# Editing a nanobody against a DUF86 domain-containing protein

The target is a DUF86 domain-containing protein from Bacillaceae.

Target sequence: MKGITEKQRIFLTQYAGLLQEIDDAAQYAGECYIQGDEDIADRLLASVSTGLIPYNPENMTLTSIFIEDKEAMDQLQHHYSAVLTATQLTEEFTSTKEKMQFLHETFIPALHQWHLTVQKYNPNGGNQYAPH

Starting nanobody, numbered sequentially along its chain: QVQLQESGGGLVQAGGSLRLSCTASGRRVSRRNMGWFRQAPGKDREFVAAISGFGGTTDNAGSVKGRFTISRDNAKNTVYLQMNSLKPEDTAVYYCAATILWRARSPEEYDYWGQGTQVTVSS

In silico complex, binder last:
Amino acid sequence: MKGITEKQRIFLTQYAGLLQEIDDAAQYAGECYIQGDEDIADRLLASVSTGLIPYNPENMTLTSIFIEDKEAMDQLQHHYSAVLTATQLTEEFTSTKEKMQFLHETFIPALHQWHLTVQKYNPNGGNQYAPH
Amino acid sequence: QVQLQESGGGLVQAGGSLRLSCTASGRRVSRRNMGWFRQAPGKDREFVAAISGFGGTTDNAGSVKGRFTISRDNAKNTVYLQMNSLKPEDTAVYYCAATILWRARSPEEYDYWGQGTQVTVSS
Repeated sequence: MKGITEKQRIFLTQYAGLLQEIDDAAQYAGECYIQGDEDIADRLLASVSTGLIPYNPENMTLTSIFIEDKEAMDQLQHHYSAVLTATQLTEEFTSTKEKMQFLHETFIPALHQWHLTVQKYNPNGGNQYAPH
Repeated sequence: QVQLQESGGGLVQAGGSLRLSCTASGRRVSRRNMGWFRQAPGKDREFVAAISGFGGTTDNAGSVKGRFTISRDNAKNTVYLQMNSLKPEDTAVYYCAATILWRARSPEEYDYWGQGTQVTVSS
């Protein structure tokens, strides 16, 4: 069991909500690519990814919580690498197919894995994501 | 591609309440981040509040925190600003705005604007 402070617990609650919002936005970006709305999808994904830049492996609050958990830090690094790529999506990829492949095979899976780890560190009762 | 129309402005006594509405129409309006800005005479347009198109997360300027509440009804494509405990300093033209950009607080980040509605708070 990880002993976290009340300040850290509040941060993790807010951060988990942020990660859920980003996940919803990423899913919607994928829908936009399918529907031919590439300009909306590109702007959305780049914008939400830019918002994630402060939550990097050197973030003081994240390291204060996770630095002793090598697996968690590796997951954060993997997630953050995808975030950086997404901020430069149109420079990294030229076709909609490449962007969708990156989104569904790299960005979303890394986000989901990291989001689960964040939730595990802030359980709300008897289940890690089911508060009582 | 997005049109915004505000309503609900008017004259109100200090300490009173008003609810502003902003109806949006156009492509993908339910997923747009929506914000309220205000402009008092002789001042720059300033951020008041915003609500996300994803999950409904809200962001409020410090000067209105605890007094103003932004909300949305996606079925009606409408965003509301409930303004309570109004002060003369709240007197301004209030503008609704929309953007795809996340957590936008500056006017330059918003793509679409309504025509504005006057709110006047008398002492």

All structures and binding effects here are inferred by computation rather than observed.

## Glycine in place of Arg28

What is the expected effect on binding of glycine in place of the nanobody's Arg28, in CDR1? Binding likely improves greatly. The arginine rests against the target's Tyr28, hydrogen-bonds to it and forms a salt bridge with target Asp37, whereas glycine only grazes Tyr28. Losing contacts does not explain a gain, although glycine may let the loop settle differently. This design becomes the parent sequence, the best so far, on which further edits are made and judged.

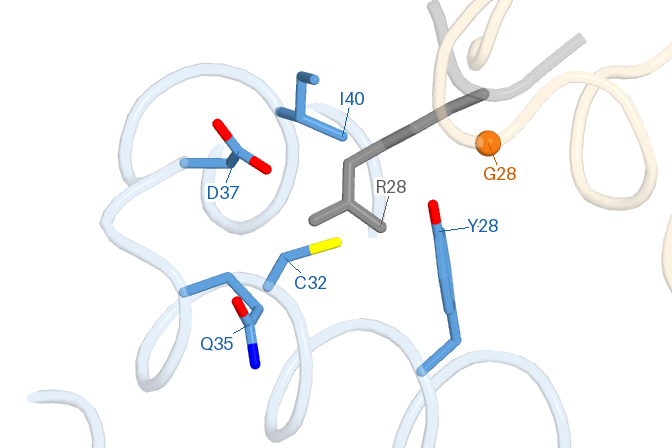
Glycine in place of Arg28 near target Tyr28, Asp37 and Ile40, with the old side chain gray, the new one orange and target residues blue. Each close-up shows one of several predicted models, with close polar atoms joined by dashes; a bond that most other predictions lack is treated as absent in the text.

## Leucine in place of Asp111

How does leucine in place of Asp111, in CDR3, change affinity? It probably lowers it sharply. The aspartate forms a salt bridge with the target's Arg43, and with leucine no reliable binding arrangement emerges. A hydrocarbon side chain cannot balance that positive charge, which may explain the loss. The edit is dropped.

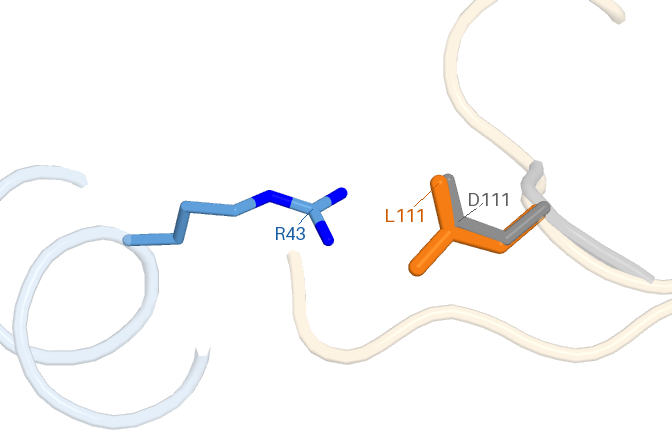
Leucine in place of Asp111, laid onto the parent's pose beside target Arg43.

## Asparagine in place of Arg31, leucine in place of Arg32

Do these two CDR1 edits gain affinity? No, they are predicted to reduce it, and neither is kept. Asparagine still lies against the target's Tyr28, as Arg31 does, while leucine loses Arg32's faint contact with target Tyr28 and Ile40. Two positive charges also disappear near an acidic part of the target, but neither edit can be blamed individually.

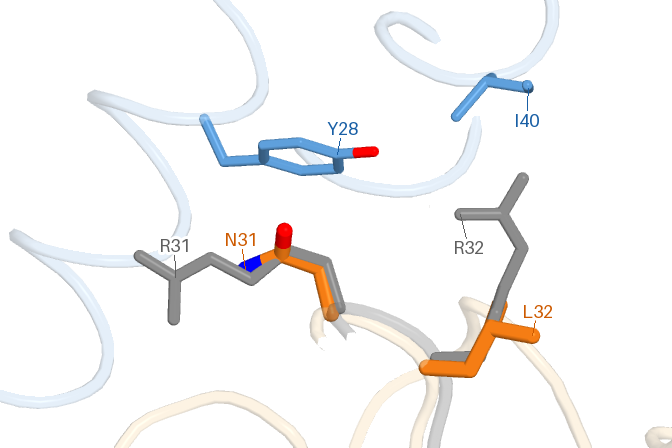
Asparagine in place of Arg31 and leucine in place of Arg32, near target Tyr28 and Ile40.

## Tyrosine in place of Phe54

Is tyrosine in place of Phe54, in CDR2, harmful or helpful? Very harmful, according to the prediction. The phenylalanine nestles among the target's Glu21, Asp24, Ala25, Tyr28 and Leu44, and the variant cannot be placed with confidence. Tyrosine adds only a hydroxyl, which suggests a snug site with little room for a polar tip. Phenylalanine stays.

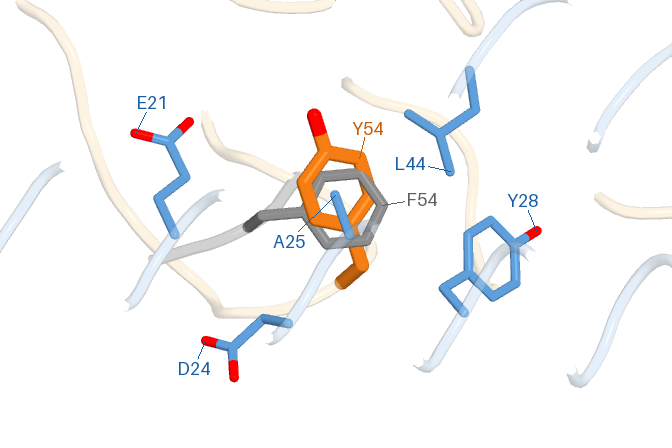
Tyrosine in place of Phe54, among target Glu21, Asp24, Ala25, Tyr28 and Leu44.

## Tryptophan in place of Ile100

How should tryptophan in place of Ile100, in CDR3, compare with the parent sequence? Binding is likely impaired. Isoleucine sits against the target's Ile40, Arg43 and Leu44. Tryptophan keeps Ile40 and Leu44, but the nanobody shifts, perhaps to accommodate the bulk. Its Arg27 gains contact with target Ile40 and a salt bridge to Asp39. However, its Arg32 approaches the similarly charged target Arg43, and its Trp102 loses a backbone hydrogen bond to target Ser47. The edit is discarded.

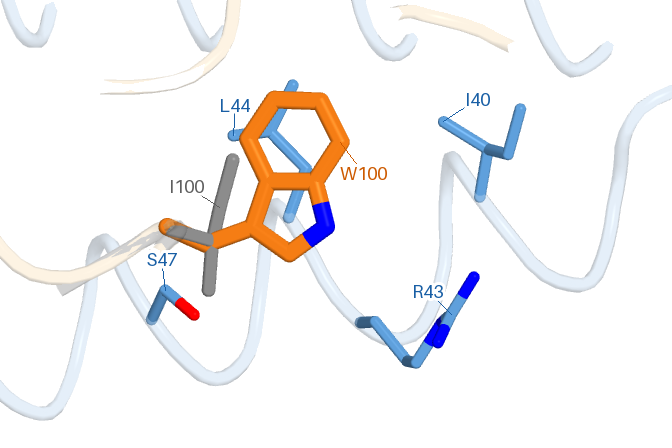
Tryptophan in place of Ile100 near target Ile40, Arg43, Leu44 and Ser47, with the old binder laid onto the new pose.

## Methionine in place of Gly28

What does methionine in place of the nanobody's Gly28 do to affinity? It probably lowers it greatly, so glycine remains. Glycine brushes the target's Tyr28, while methionine finds no lasting partner. A hydrophobic side chain with nothing to cover may be a liability, though so small a contact change hardly explains the size of the loss.

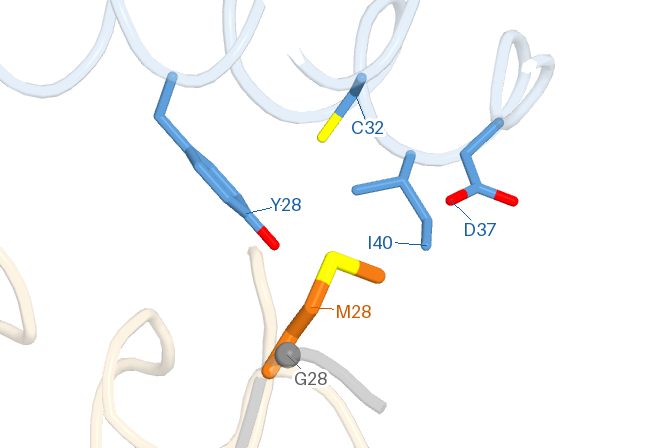
Methionine in place of Gly28, near target Tyr28, Asp37 and Ile40.

## Aspartate in place of Ser52

Is aspartate in place of Ser52, in CDR2, an affinity-raising edit? No, predicted affinity falls steeply. Serine hydrogen-bonds to the target's Glu21, and the variant has no dependable modelled complex. Aspartate would replace a hydrogen-bond donor with a negative charge facing another negative charge, a plausible source of repulsion. Serine is retained.

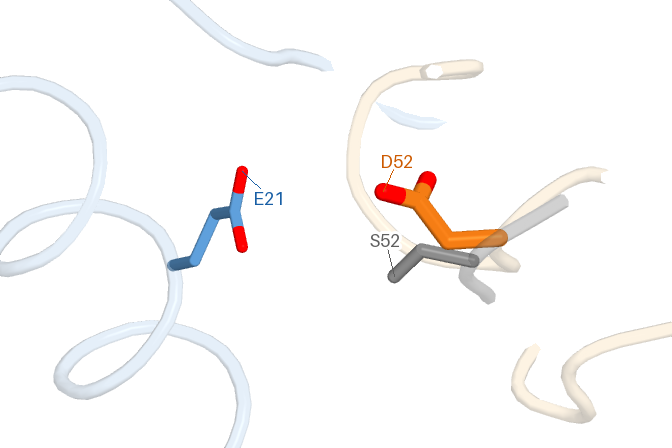
Aspartate in place of Ser52, beside target Glu21.

## Lysine in place of Phe54

Does lysine in place of Phe54 help or harm? It is predicted to do severe harm, and is set aside. Lysine might seem to suit the target's Glu21 and Asp24, but it removes the ring that also covers Ala25, Tyr28 and Leu44, and no convincing pose results. Together with the tyrosine trial, this suggests that a nonpolar ring matters more here than charge pairing.

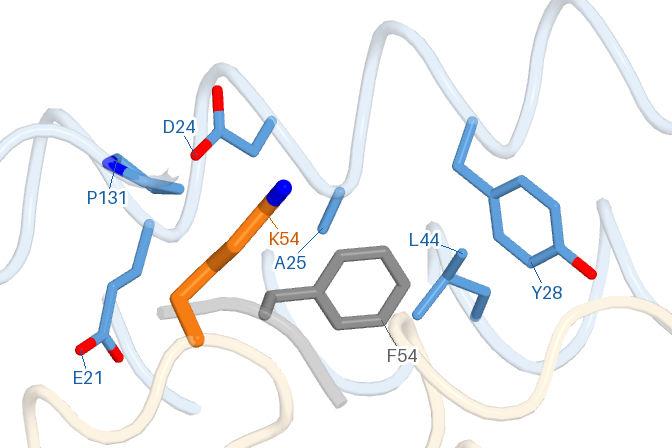
Lysine in place of Phe54, near target Glu21, Asp24, Ala25, Tyr28 and Leu44.

## Serine in place of Thr99, lysine in place of Arg103

What binding outcome is expected from these two CDR3 edits? Binding is likely weaker than with the parent sequence, which stands. Serine loses Thr99's light touch on the target's Arg43, and lysine skims target Glu21 and Ser47 instead of Leu18. The nanobody's Leu101 gains packing against target Ser47, but its Ile100 loses target Leu44. That lost hydrophobic contact may be the cost, though the two edits cannot be separated.

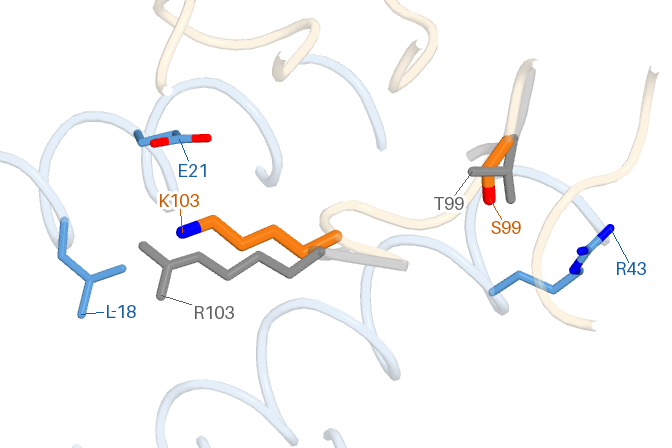
Serine in place of Thr99 and lysine in place of Arg103, near target Leu18, Glu21 and Arg43.

## Threonine in place of Asp111

How does affinity respond to threonine in place of Asp111? It probably drops. The salt bridge with the target's Arg43 dwindles to a glancing contact, and a new hydrogen bond from the nanobody's Arg32 to target Tyr28 apparently does not compensate. Threonine costs less than leucine, but both results point to the value of a negative charge. Aspartate stays.

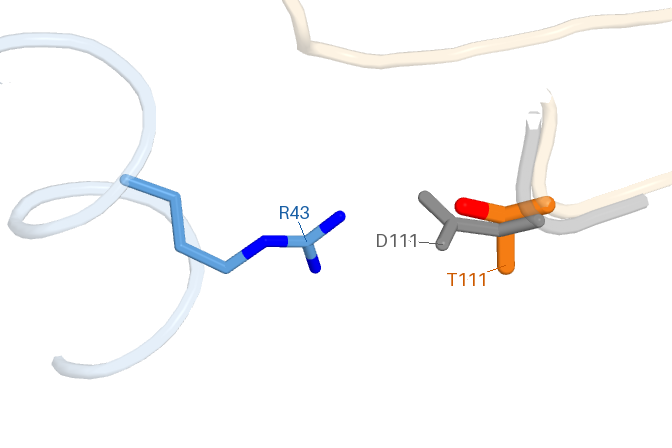
Threonine in place of Asp111, beside target Arg43.

## Threonine in place of Ile100

Does threonine in place of Ile100 bring a gain in affinity? No, a large loss is predicted, and the edit is dropped. Where isoleucine covers the target's Ile40, Arg43 and Leu44, threonine yields no trustworthy pose. It is branched like isoleucine but smaller and polar. Since tryptophan also loses ground, this patch seems to prefer a medium-sized hydrophobic group.

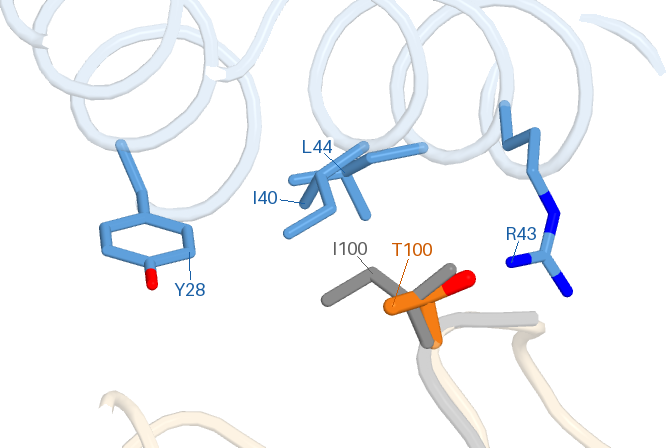
Threonine in place of Ile100, laid onto the parent's pose near target Ile40, Arg43 and Leu44.

## Glutamine in place of Asn33

Is glutamine in place of Asn33, in CDR1, helpful or harmful? Helpful, by the prediction, and it joins the parent sequence. Neither residue touches the target consistently, so contacts offer no explanation. The longer amide may support the neighbouring loops, but that is conjecture.

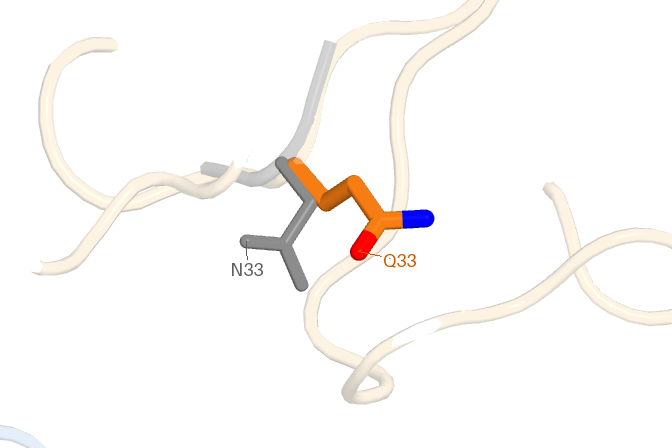
Glutamine in place of Asn33, with no target residue close enough to draw.

## Lysine in place of Arg31, aspartate in place of Leu101

How is this pair of CDR1 and CDR3 edits expected to compare with the parent sequence? Binding is likely comparable, and the pair is not adopted. Lysine preserves Arg31's packing against the target's Tyr28. Leu101 lies against target Arg43 and Ser47; aspartate gives up Ser47 but adds a salt bridge to Arg43. That arginine also gains hydrogen bonds with the nanobody's Thr99 and, through backbone, Glu109. The cost of stripping water from polar groups may cancel these additions.

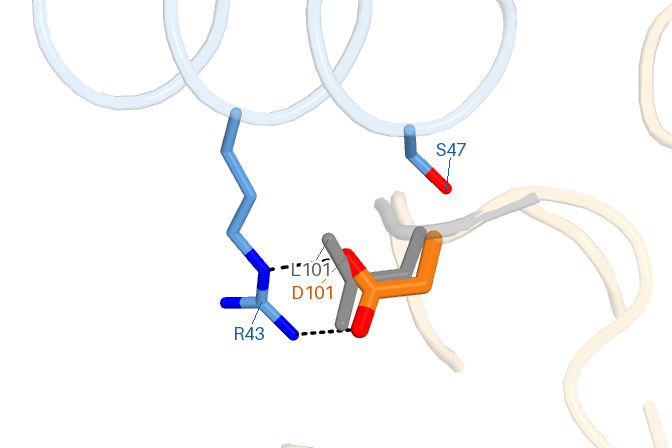
Aspartate in place of Leu101, near target Arg43 and Ser47.

## Valine in place of Leu101, glycine in place of Arg103

How do these two CDR3 edits change affinity? They probably raise it, and both enter the parent sequence. Valine only brushes the target's Arg43 and Ser47, against which leucine packs, and glycine gives up Arg103's faint contacts with target Leu18 and Glu21. The contacts do not explain the gain. Smaller neighbours might help the nanobody's Trp102 seat itself, but neither edit is tested alone.

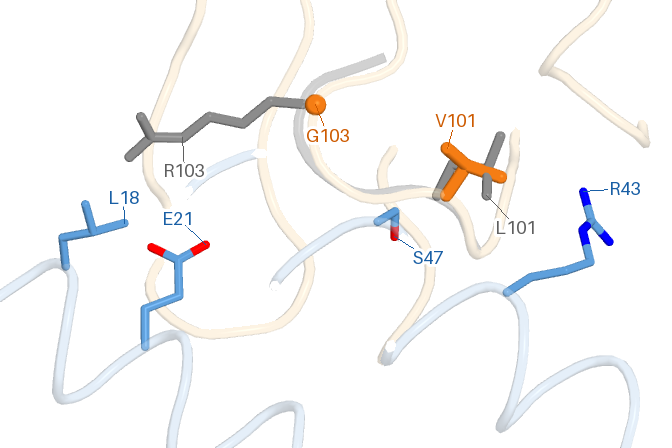
Valine in place of Leu101 and glycine in place of Arg103, near target Leu18, Glu21, Arg43 and Ser47.

## Arginine in place of Gly28

Does restoring arginine in place of the nanobody's Gly28 increase affinity? No, predicted affinity is essentially unchanged, and glycine is kept. Glycine scarcely meets the target, whereas arginine packs against target Tyr28, hydrogen-bonds to Tyr28 and Gln35, and pairs with Asp37. Meanwhile the nanobody's Ile100 loses target Leu44 and its Trp102 loses target Ile22, possibly offsetting those gains. Glycine's earlier advantage thus appears to depend on the surrounding sequence.

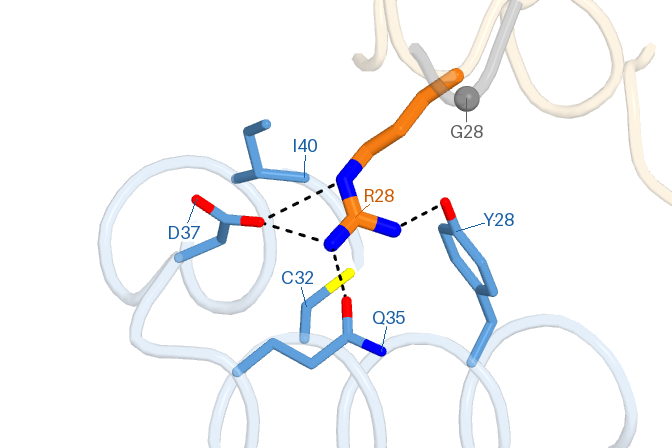
Arginine in place of Gly28, near target Tyr28, Gln35 and Asp37.

## Valine in place of Arg27, glutamate in place of Trp102

Are these edits, in CDR1 and CDR3, harmful or helpful? Together they are predicted to be very harmful, and neither is kept. Arg27 forms a salt bridge with the target's Asp37. Trp102 covers target Leu18, Ile22, Ser47, Val48 and Gly51, with a hydrogen bond to Glu21 and a backbone one to Ser47. The variant has no credible pose. Glutamate seems ill suited to a largely nonpolar site beside Glu21, but the lost salt bridge may also contribute.

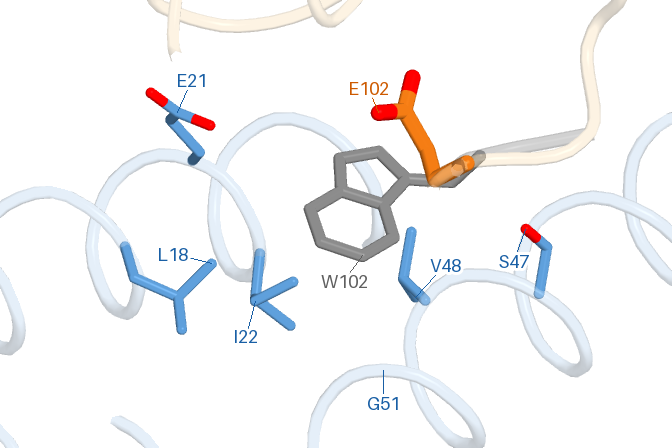
Glutamate in place of Trp102, among target Leu18, Glu21, Ile22, Ser47, Val48 and Gly51.

## What the target wants from a binder

The best design carries Gly28, Gln33, Val101 and Gly103. Its interface is modelled with confidence, and it is predicted to bind far better than the starting nanobody.

Final sequence: QVQLQESGGGLVQAGGSLRLSCTASGRGVSRRQMGWFRQAPGKDREFVAAISGFGGTTDNAGSVKGRFTISRDNAKNTVYLQMNSLKPEDTAVYYCAATIVWGARSPEEYDYWGQGTQVTVSS

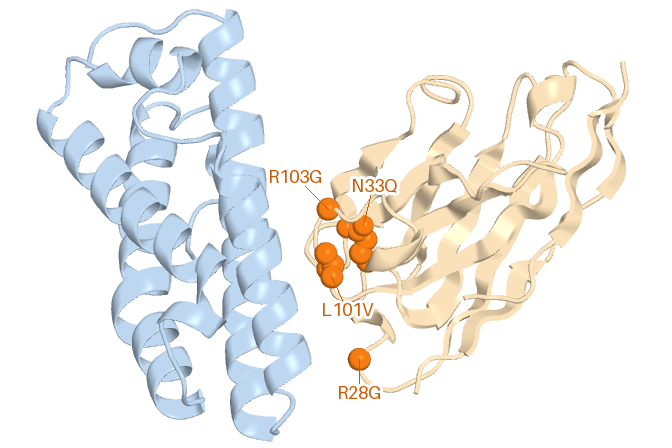
The final complex, with the target pale blue, the nanobody pale orange and side chains that differ from the start as orange spheres.

The predictions favor a hydrophobic core against the target's helices. The nanobody's Phe54 supplies a nonpolar ring near target Ala25, Tyr28 and Leu44, and its Ile100 a medium-sized aliphatic group near Ile40 and Leu44. Its Trp102 spreads a large ring over target Leu18, Ile22 and Val48, though it is never edited alone.

Around that core, they favor complementary polar partners: hydroxyl donors at nanobody positions 52 and 57 (the latter untested) for target Glu21, and a negative charge at 111 for target Arg43. The nanobody's Arg27 also pairs with target Asp37, and its Arg31 leans on target Tyr28.

They weigh against an acid facing target Glu21, a polar or charged group at nanobody position 54, a bulky or polar residue at 100, a neutral one at 111 and methionine at 28. At the edges, extra contacts do not guarantee better predicted binding, and smaller residues can do as well or better.